# Fitting an antibody to a charged face of a metal-binding domain

How do you grip a surface where long, flexible, charged side chains sit beside exposed backbone and a hydrophobic patch? Each polar group we bury needs a partner to replace water, while the patch needs a matching shape. That is the problem posed by our target, a heavy metal translocating P-type ATPase metal-binding domain-containing protein from Undibacterium.

Here is the target: MAISLSHLLEMLPFHTQRVEKIDCYHCGEKMRETKALYIKFNGQPRAVCCHGCLAILHAIERNKMVGEYLQTKLVQTEVL

Here is our starting antibody Fv: VH: QITLKESGPTLVKPTQTLTLTCTFSGFSEDIVGGPVSWIRQPPGKALEWLASIGQQTGNNYNPSLKSRLTVTKDTSKNQVVLTMTNMDPVDTATYYCARNDPPEGEYWGQGTLVTVSS VL: DIQMTQSPSSLSTSVGDRVTITCRASQDIEDELAWYQQKPGKAPKLLIYDATTLQSGVASRFSGSGSGTDFTFTISSLQPEDVATYFCQQDAYYPLTFGQGTKLEIK

The two are predicted to dock like this:
Amino acid sequence: MAISLSHLLEMLPFHTQRVEKIDCYHCGEKMRETKALYIKFNGQPRAVCCHGCLAILHAIERNKMVGEYLQTKLVQTEVL
Amino acid sequence: QITLKESGPTLVKPTQTLTLTCTFSGFSEDIVGGPVSWIRQPPGKALEWLASIGQQTGNNYNPSLKSRLTVTKDTSKNQVVLTMTNMDPVDTATYYCARNDPPEGEYWGQGTLVTVSS
Amino acid sequence: DIQMTQSPSSLSTSVGDRVTITCRASQDIEDELAWYQQKPGKAPKLLIYDATTLQSGVASRFSGSGSGTDFTFTISSLQPEDVATYFCQQDAYYPLTFGQGTKLEIK
Repeated sequence: MAISLSHLLEMLPFHTQRVEKIDCYHCGEKMRETKALYIKFNGQPRAVCCHGCLAILHAIERNKMVGEYLQTKLVQTEVL
Repeated sequence: QITLKESGPTLVKPTQTLTLTCTFSGFSEDIVGGPVSWIRQPPGKALEWLASIGQQTGNNYNPSLKSRLTVTKDTSKNQVVLTMTNMDPVDTATYYCARNDPPEGEYWGQGTLVTVSS
Repeated sequence: DIQMTQSPSSLSTSVGDRVTITCRASQDIEDELAWYQQKPGKAPKLLIYDATTLQSGVASRFSGSGSGTDFTFTISSLQPEDVATYFCQQDAYYPLTFGQGTKLEIK
């Protein structure tokens, strides 16, 4: 695994380290991991930013639409 | 009912190593665990962040205490363990663990008072 | 380290009054500020995060505002159960740091 830039800078003296942000699995919003909600989705731990995104992932699993959801995420990533 | 509970010694002598365990219970199978933080509060004083252990960000320690702190996670036991070496009377405080998970968000243990005294 | 300075250190007021507590960060923390309530002998309870966002299950009389270095916490109408110490906390930079607290009492 590659060491992140923030970890490399932490090794230098006199550097103030900013708290890293991670992406919400559903909406892509940046968030701090300490405020993220973790849920098991499709057998994997996924971090989401809010209860709204959490509810969406629950609904997707409950309605057995995980495959369609994953395909939609792949298309959205390619458009970027 | 989701709960966090700190356990370990309440009296420690100067120079000894403190080991505290945070145990999580009441979580459903589809909750895989969010980041865990350790925070302390000396009597009548402000809270002080000690460390956090995240699933993606790894371990982060308060730099002023980093040489004395270790946090480890045992997901099979639903536990996170804090180890703090070379205890001193100024380390007397209530020690808390906290975690952010569904459905409510932020959960804190009740805290355990650790007294460091001869 | 980022210093968090709260004002006032204590406050005594009446049920139904509007309460305002301020918090100043020693450097720009954007909106990375939380407000906590702590009652004697209890763990802190998160009320507000990201400066303005109300935590799930928290009464709507609590609110937060501000960004950058200057932040305000407000109770629109003080209730008897709001007697507690209130802390701000920044999580923009390591180490995470807390204010010294504001003790709120009812006359």

The structures and outcomes we discuss are a model's predictions, plausible but untested by experiment. Binder residues carry HC or LC, for heavy or light chain, and unprefixed residues are the target's. Numbering is sequential along each chain.

Initially, acidic LC residues pair with R18, K21 and R32, while CDR-L3 hydrogen-bonds to the backbone of Q17 and V19. CDR-H2 gathers around E33, and CDR-H3 reaches from K35 to L54. Each candidate adds mutations to the parent, the best design so far.

## HC P35S/E104L and LC D91N

This candidate ranks worse than the starting design. In CDR-H1, HC P35 rests against E33, T34 and Y38, whereas serine keeps only T34. In CDR-L3, asparagine still touches R32 but gives up aspartate's salt bridge. Either loss could matter; HC 104 only grazes H51 in both forms.

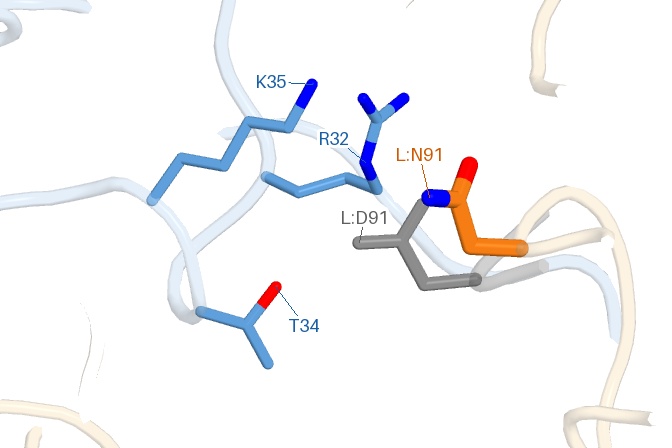
LC D91N near R32, T34 and K35, with the old side chain gray, the new one orange and target residues blue. These views use one predicted model apiece and draw its polar contacts as dashes; the description keeps to bonds found in a majority of the models.

## HC G34S and LC D50S/A92P

The predicted effect is negative. Proline preserves the backbone hydrogen bond from LC 92 to V19, but serine in CDR-L2 loses the salt bridge from LC D50 to R32. HC S34 makes only glancing contact, and some HC contacts with E33 disappear, which may add to the cost.

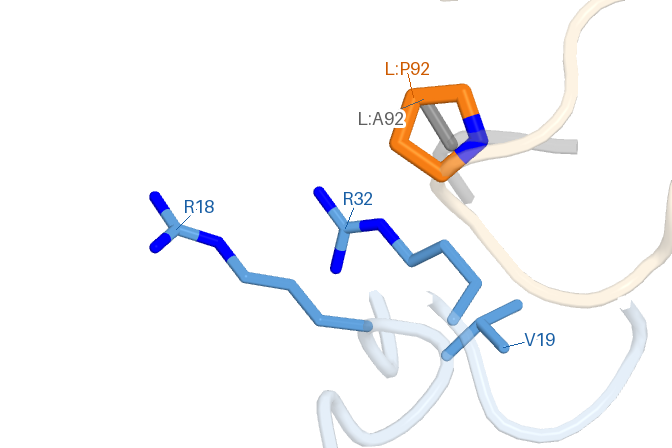
LC A92P beside R18, V19 and R32.

## HC Q55E/P103W and LC Y49L

This combination outperforms the parent in silico, and we carry it forward. Where HC P103 only brushes H51, tryptophan extends CDR-H3 onto the helical residues L54 and H58. Framework residue LC L49 settles against K35, while HC E55 retains E33 and Y38 but leaves P45. Added nonpolar burial is a plausible explanation, though we cannot separate the mutations.

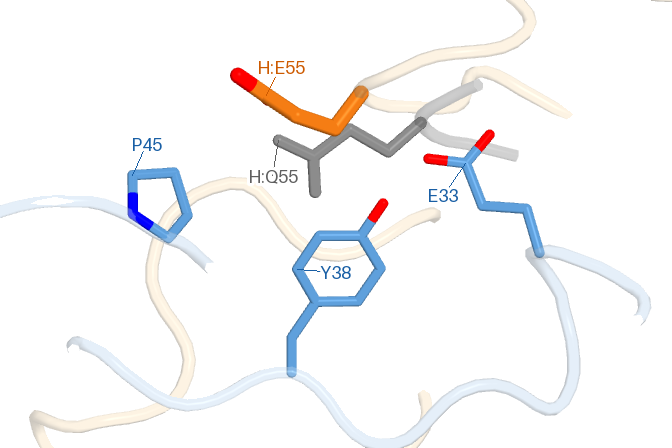
HC Q55E with E33, Y38 and P45.

## HC Q56H/T57A and LC Y93F

These mutations are predicted to be harmful. Both CDR-H2 positions lose their hydrogen bonds to E33, as does neighboring HC E55. Phenylalanine at LC 93 still lies against T16 and R18, so the likelier trouble is dismantling the cradle around the E33 carboxylate, even though LC Y94 offers it a new bond.

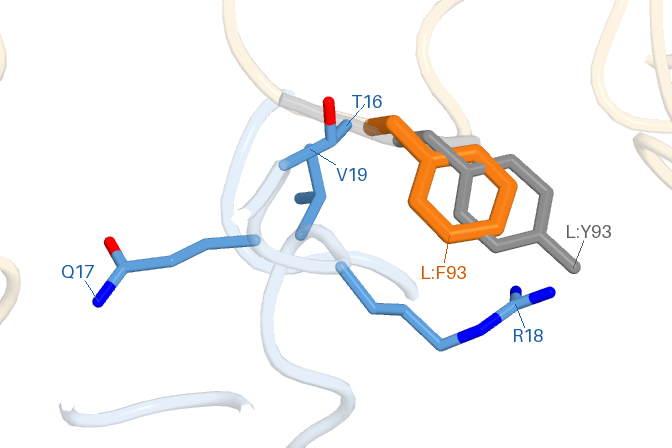
LC Y93F alongside T16, Q17, R18 and V19.

## HC I31V/G34A and LC D91G

The candidate ranks better and becomes the parent. The new CDR-H1 residues merely skim Y38, and glycine at LC 91 actually surrenders a salt bridge to R32. Elsewhere, HC E55 regains P45, HC N100 bonds to the K35 backbone, and LC Y93 bonds to R18 as LC E32 leaves it. Perhaps removing a side chain lets the loops settle, but the direct contacts don't explain the gain.

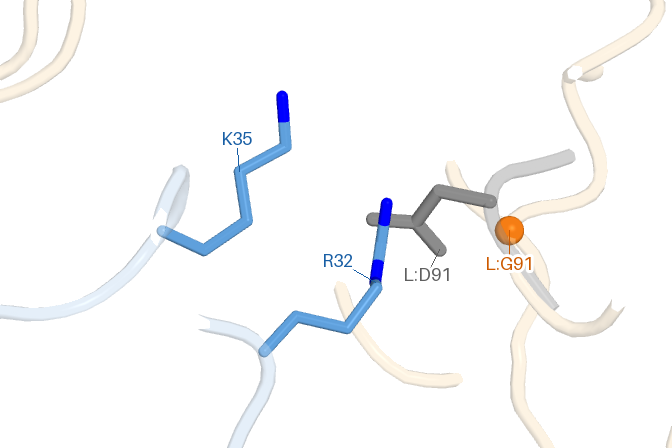
LC D91G near R32 and K35.

## HC G54N and LC Q27T/G91N

Here the predicted effect is strongly negative. HC N54 gains a hydrogen bond to Y38, yet HC P35 and HC E55 lose contacts with E33, suggesting that replacing glycine disturbs the fit around CDR-H2. LC N91 adds no firm contact, and LC 27 stays off the target.

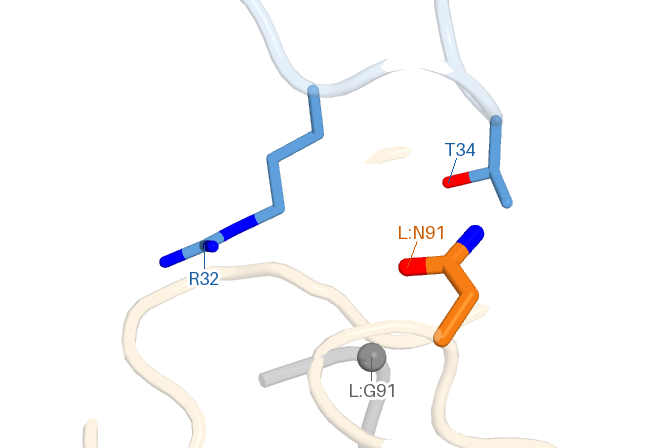
LC G91N beside R32 and T34.

## HC Q56L/N100W and LC Y94T

This set ranks far worse. In the parent, HC Q56 bonds to E33 and Y38, HC N100 to the backbone of K35 and A36, and LC Y94 covers Q17 through V19. The model cannot place the mutant reliably, so we cannot say what replaces those contacts.

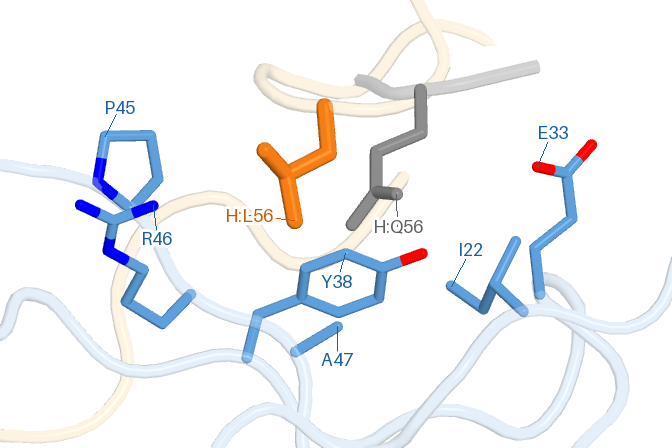
HC Q56L with I22, E33, Y38 and P45.

## HC N100Q/P102A and LC Y94I

Together these are predicted to be very damaging. Glutamine, just one methylene longer than asparagine, touches T34 and misses the backbone bonds to K35 and A36. Alanine at HC 102 contacts K35 in place of proline's L37, Y38 and L54. Isoleucine keeps the backbone bond to Q17 without tyrosine's packing. Both CDR3 loops appear to lose their fit.

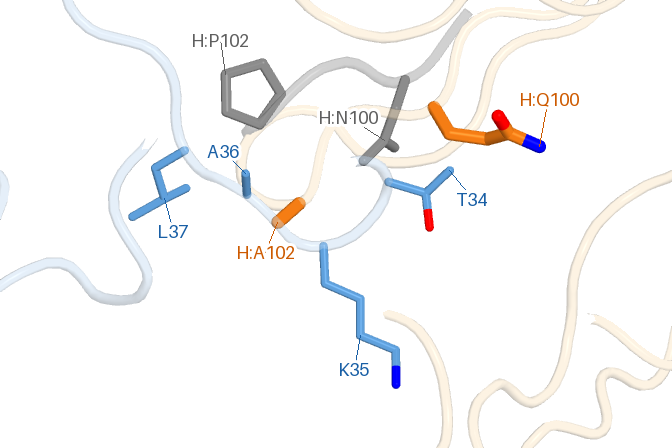
HC P102A/N100Q near T34, K35, A36 and L37, with the old binder overlaid on the new pose.

## HC G54L/N100W and LC E30D

The candidate underperforms in silico. HC L54 gains packing against E33 and T34, but HC W100 keeps the backbone bond to K35 without the one to A36. In CDR-L1, LC D30 loses the R18 salt bridge, probably because aspartate has less reach than glutamate.

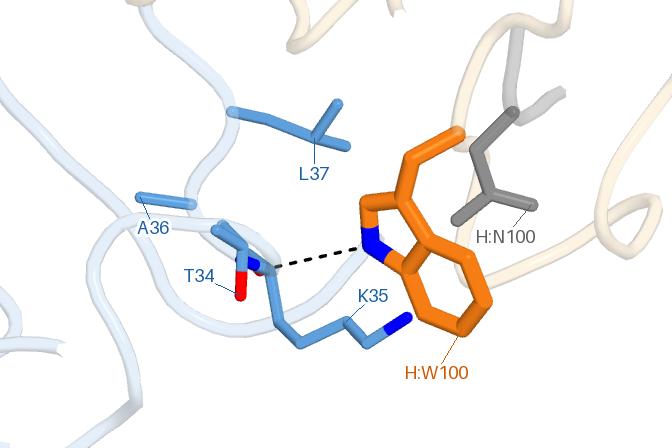
HC N100W near K35 and A36, with the old binder superimposed on the new pose.

## HC V31Y and LC L49Y/Y94I

We get a design that ranks worse. HC Y31 reaches L54, but restoring tyrosine at LC 49 loosens contact with K35. LC I94 covers V19 while leaving Q17 and R18 without the ring they lay against. The new packing apparently fails to repay the old.

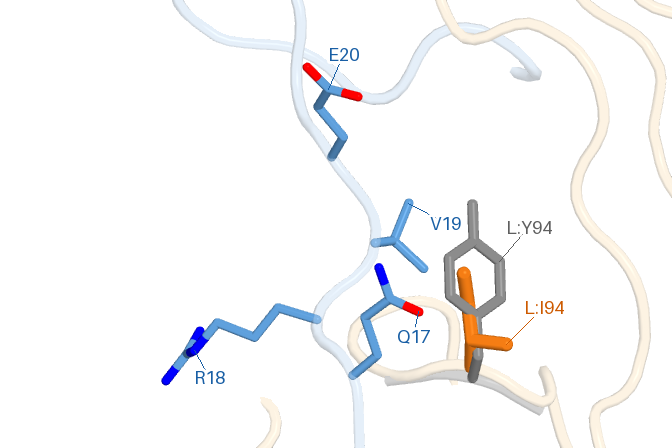
LC Y94I alongside Q17, R18, V19 and E20.

## HC V32W/N100Y/W103Y

These aromatic mutations are predicted to be severely harmful. HC W32 keeps P45 but loses K40, and HC Y100 trades its bonds to the target backbone for contact with T34. HC Y103 moves to L37 and H51, abandoning I39, L54 and H58, which the parent's tryptophan covers. Ring size and placement seem to matter more than aromatic character alone.

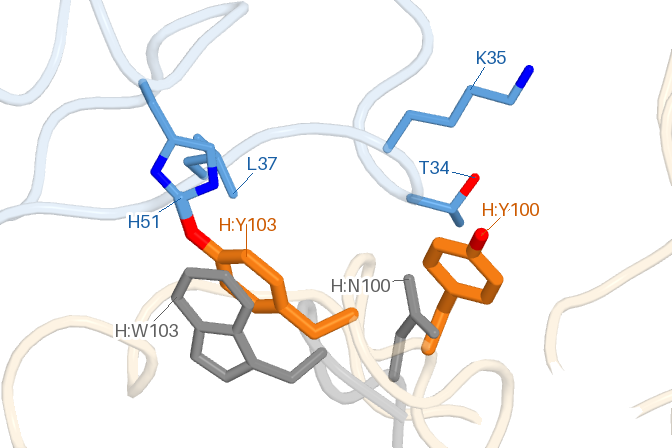
HC W103Y/N100Y near T34, K35, L37 and H51, with the old binder overlaid on the new pose.

## HC A34P and LC G91D/Y94I

The predicted effect is negative. HC P34 presses against Y38, and LC D91 recovers the R32 salt bridge. However, LC I94 loses R18, and CDR-H1 releases K40, including the backbone bond from HC D30. Restoring an attractive charge pair evidently need not improve the whole interface.

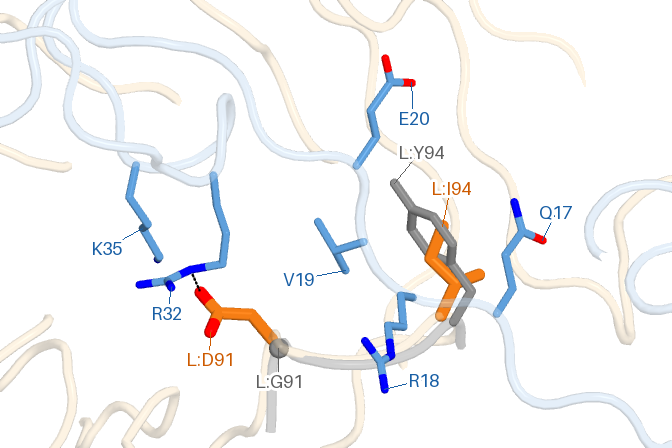
LC Y94I/G91D with Q17, R18, V19 and R32.

## HC V31W/S37R and LC L96D

This candidate underperforms the parent in silico. LC D96 replaces a faint V19 contact with a salt bridge to R32, and HC R37 leans on T34, while HC W31 finds no lasting partner. Meanwhile HC D30 loses I39 and K40. That loss, or the cost of stripping water from new charges, may outweigh the gains.

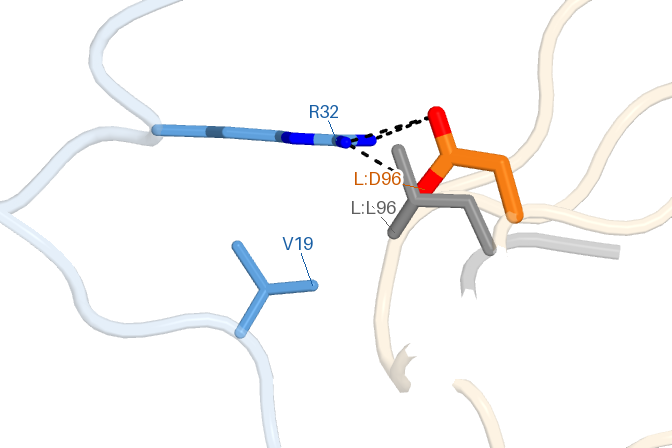
LC L96D beside V19 and R32.

## HC A34L and LC G91I/Y94R

The result ranks far below the parent. LC I91 gains packing against R32, but HC L34 makes no stable contact. LC R94 keeps the Q17 backbone bond and V19 while losing the packing against Q17 and R18. Arginine probably cannot reproduce tyrosine's broad, flat surface.

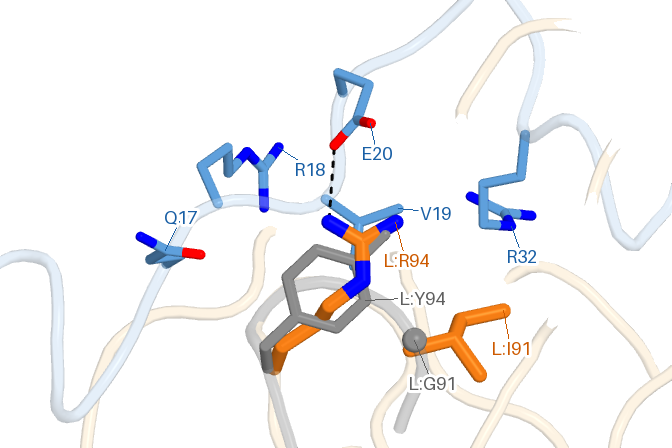
LC Y94R/G91I with Q17, R18, V19 and R32.

## HC V32I/S37T/P102L

The predicted damage is large. HC I32 loses valine's contacts with K40 and P45, while HC 37 remains marginal. HC L102 holds L37, L54 and the backbone bond to H51, but drops Y38. Hydrophobicity is preserved, so shape, and perhaps proline's rigidity, may be what is missing.

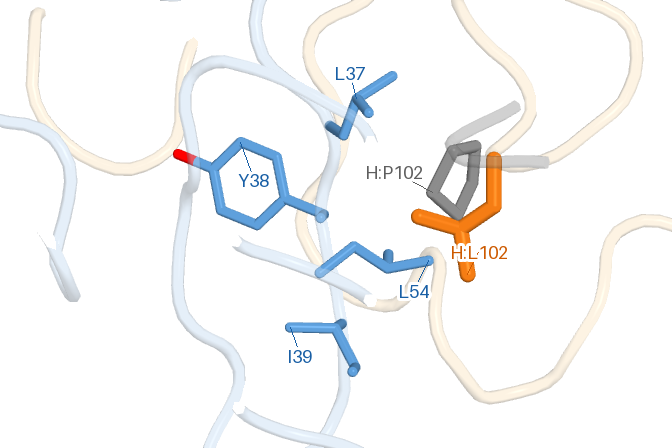
HC P102L among L37, Y38, I39 and L54.

## LC S56N/G91W/Y94D

This trio underperforms by a wide margin in silico. LC W91 contacts R32 and K35, but HC N100 loses its bond to the K35 backbone, possibly through crowding. LC D94 gives up packing against Q17 and R18, and forms no salt bridge despite the nearby arginine. LC 56 remains out of contact.

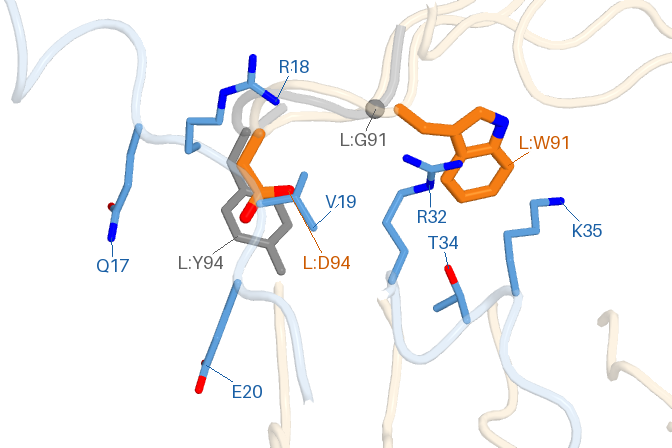
LC Y94D/G91W with Q17, R18, V19, R32 and K35.

## HC V31I and LC L49Y/G91K

These mutations are predicted to be highly damaging. HC I31 and LC Y49 make no sustained contact, so leucine's packing against K35 is gone, and CDR-H1 lets go of K40. LC K91 only grazes V19 and probably brings unwelcome bulk and positive charge near R32.

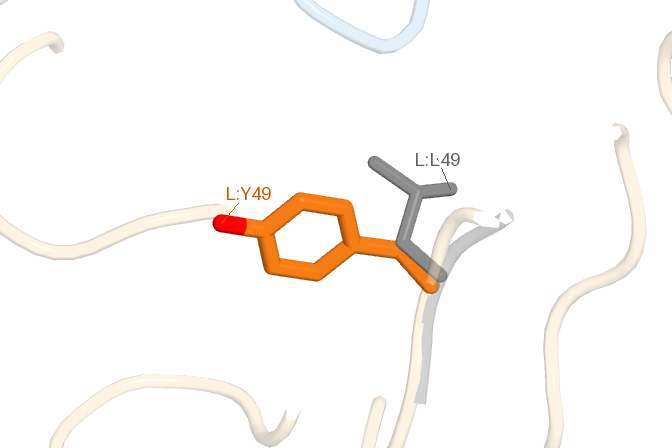
LC L49Y, with the old binder overlaid on the new pose and no target residue close enough to draw.

## What this target asks of a binder

The best design carries HC I31V/G34A/Q55E/P103W and LC Y49L/D91G. It ranks far better than the start, with a confidently predicted interface.

Here is its sequence: VH: QITLKESGPTLVKPTQTLTLTCTFSGFSEDVVGAPVSWIRQPPGKALEWLASIGEQTGNNYNPSLKSRLTVTKDTSKNQVVLTMTNMDPVDTATYYCARNDPWEGEYWGQGTLVTVSS VL: DIQMTQSPSSLSTSVGDRVTITCRASQDIEDELAWYQQKPGKAPKLLILDATTLQSGVASRFSGSGSGTDFTFTISSLQPEDVATYFCQQGAYYPLTFGQGTKLEIK

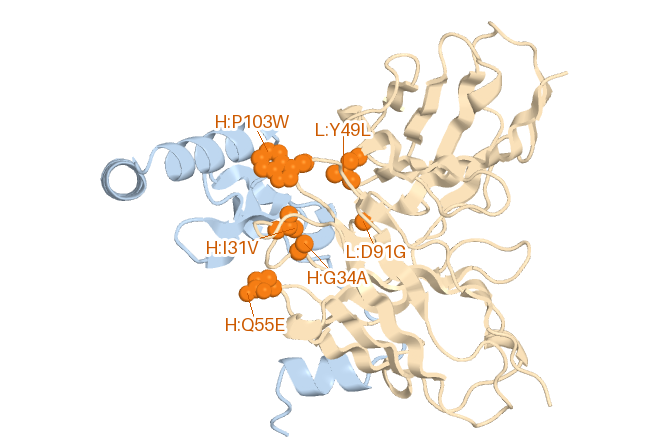
The whole final complex, with the target pale blue, the binder pale orange and side chains that differ from the start as orange spheres.

Because the mutations come in groups, our lessons about single positions are inferences. At the polar center, the predictions favor precisely placed hydrogen bonds: asparagine at HC 100 for the K35 and A36 backbone, and the HC E55, HC Q56 and HC T57 loop, with its threonine hydroxyl, around E33. For packing, they favor prolines at HC 35 and HC 102 against Y38, tryptophan at HC 103 across I39, L54 and H58, and compact valine at HC 32, near the HC D30 backbone bond to K40.

Along the basic stretch, they favor tyrosines at LC 93 and LC 94 over T16 through V19, and glutamates at LC 30 and LC 32 reaching R18, K21 and R32. K35 is served by the charge of HC E106, the hydroxyl of LC Y36 and the nonpolar surface of LC L49.

They argue against filling the glycine positions LC 91 and HC 54, enlarging HC N100, or removing the LC Y94 ring. On this modelled surface, a new salt bridge or a bigger side chain has to be weighed against the contacts it displaces.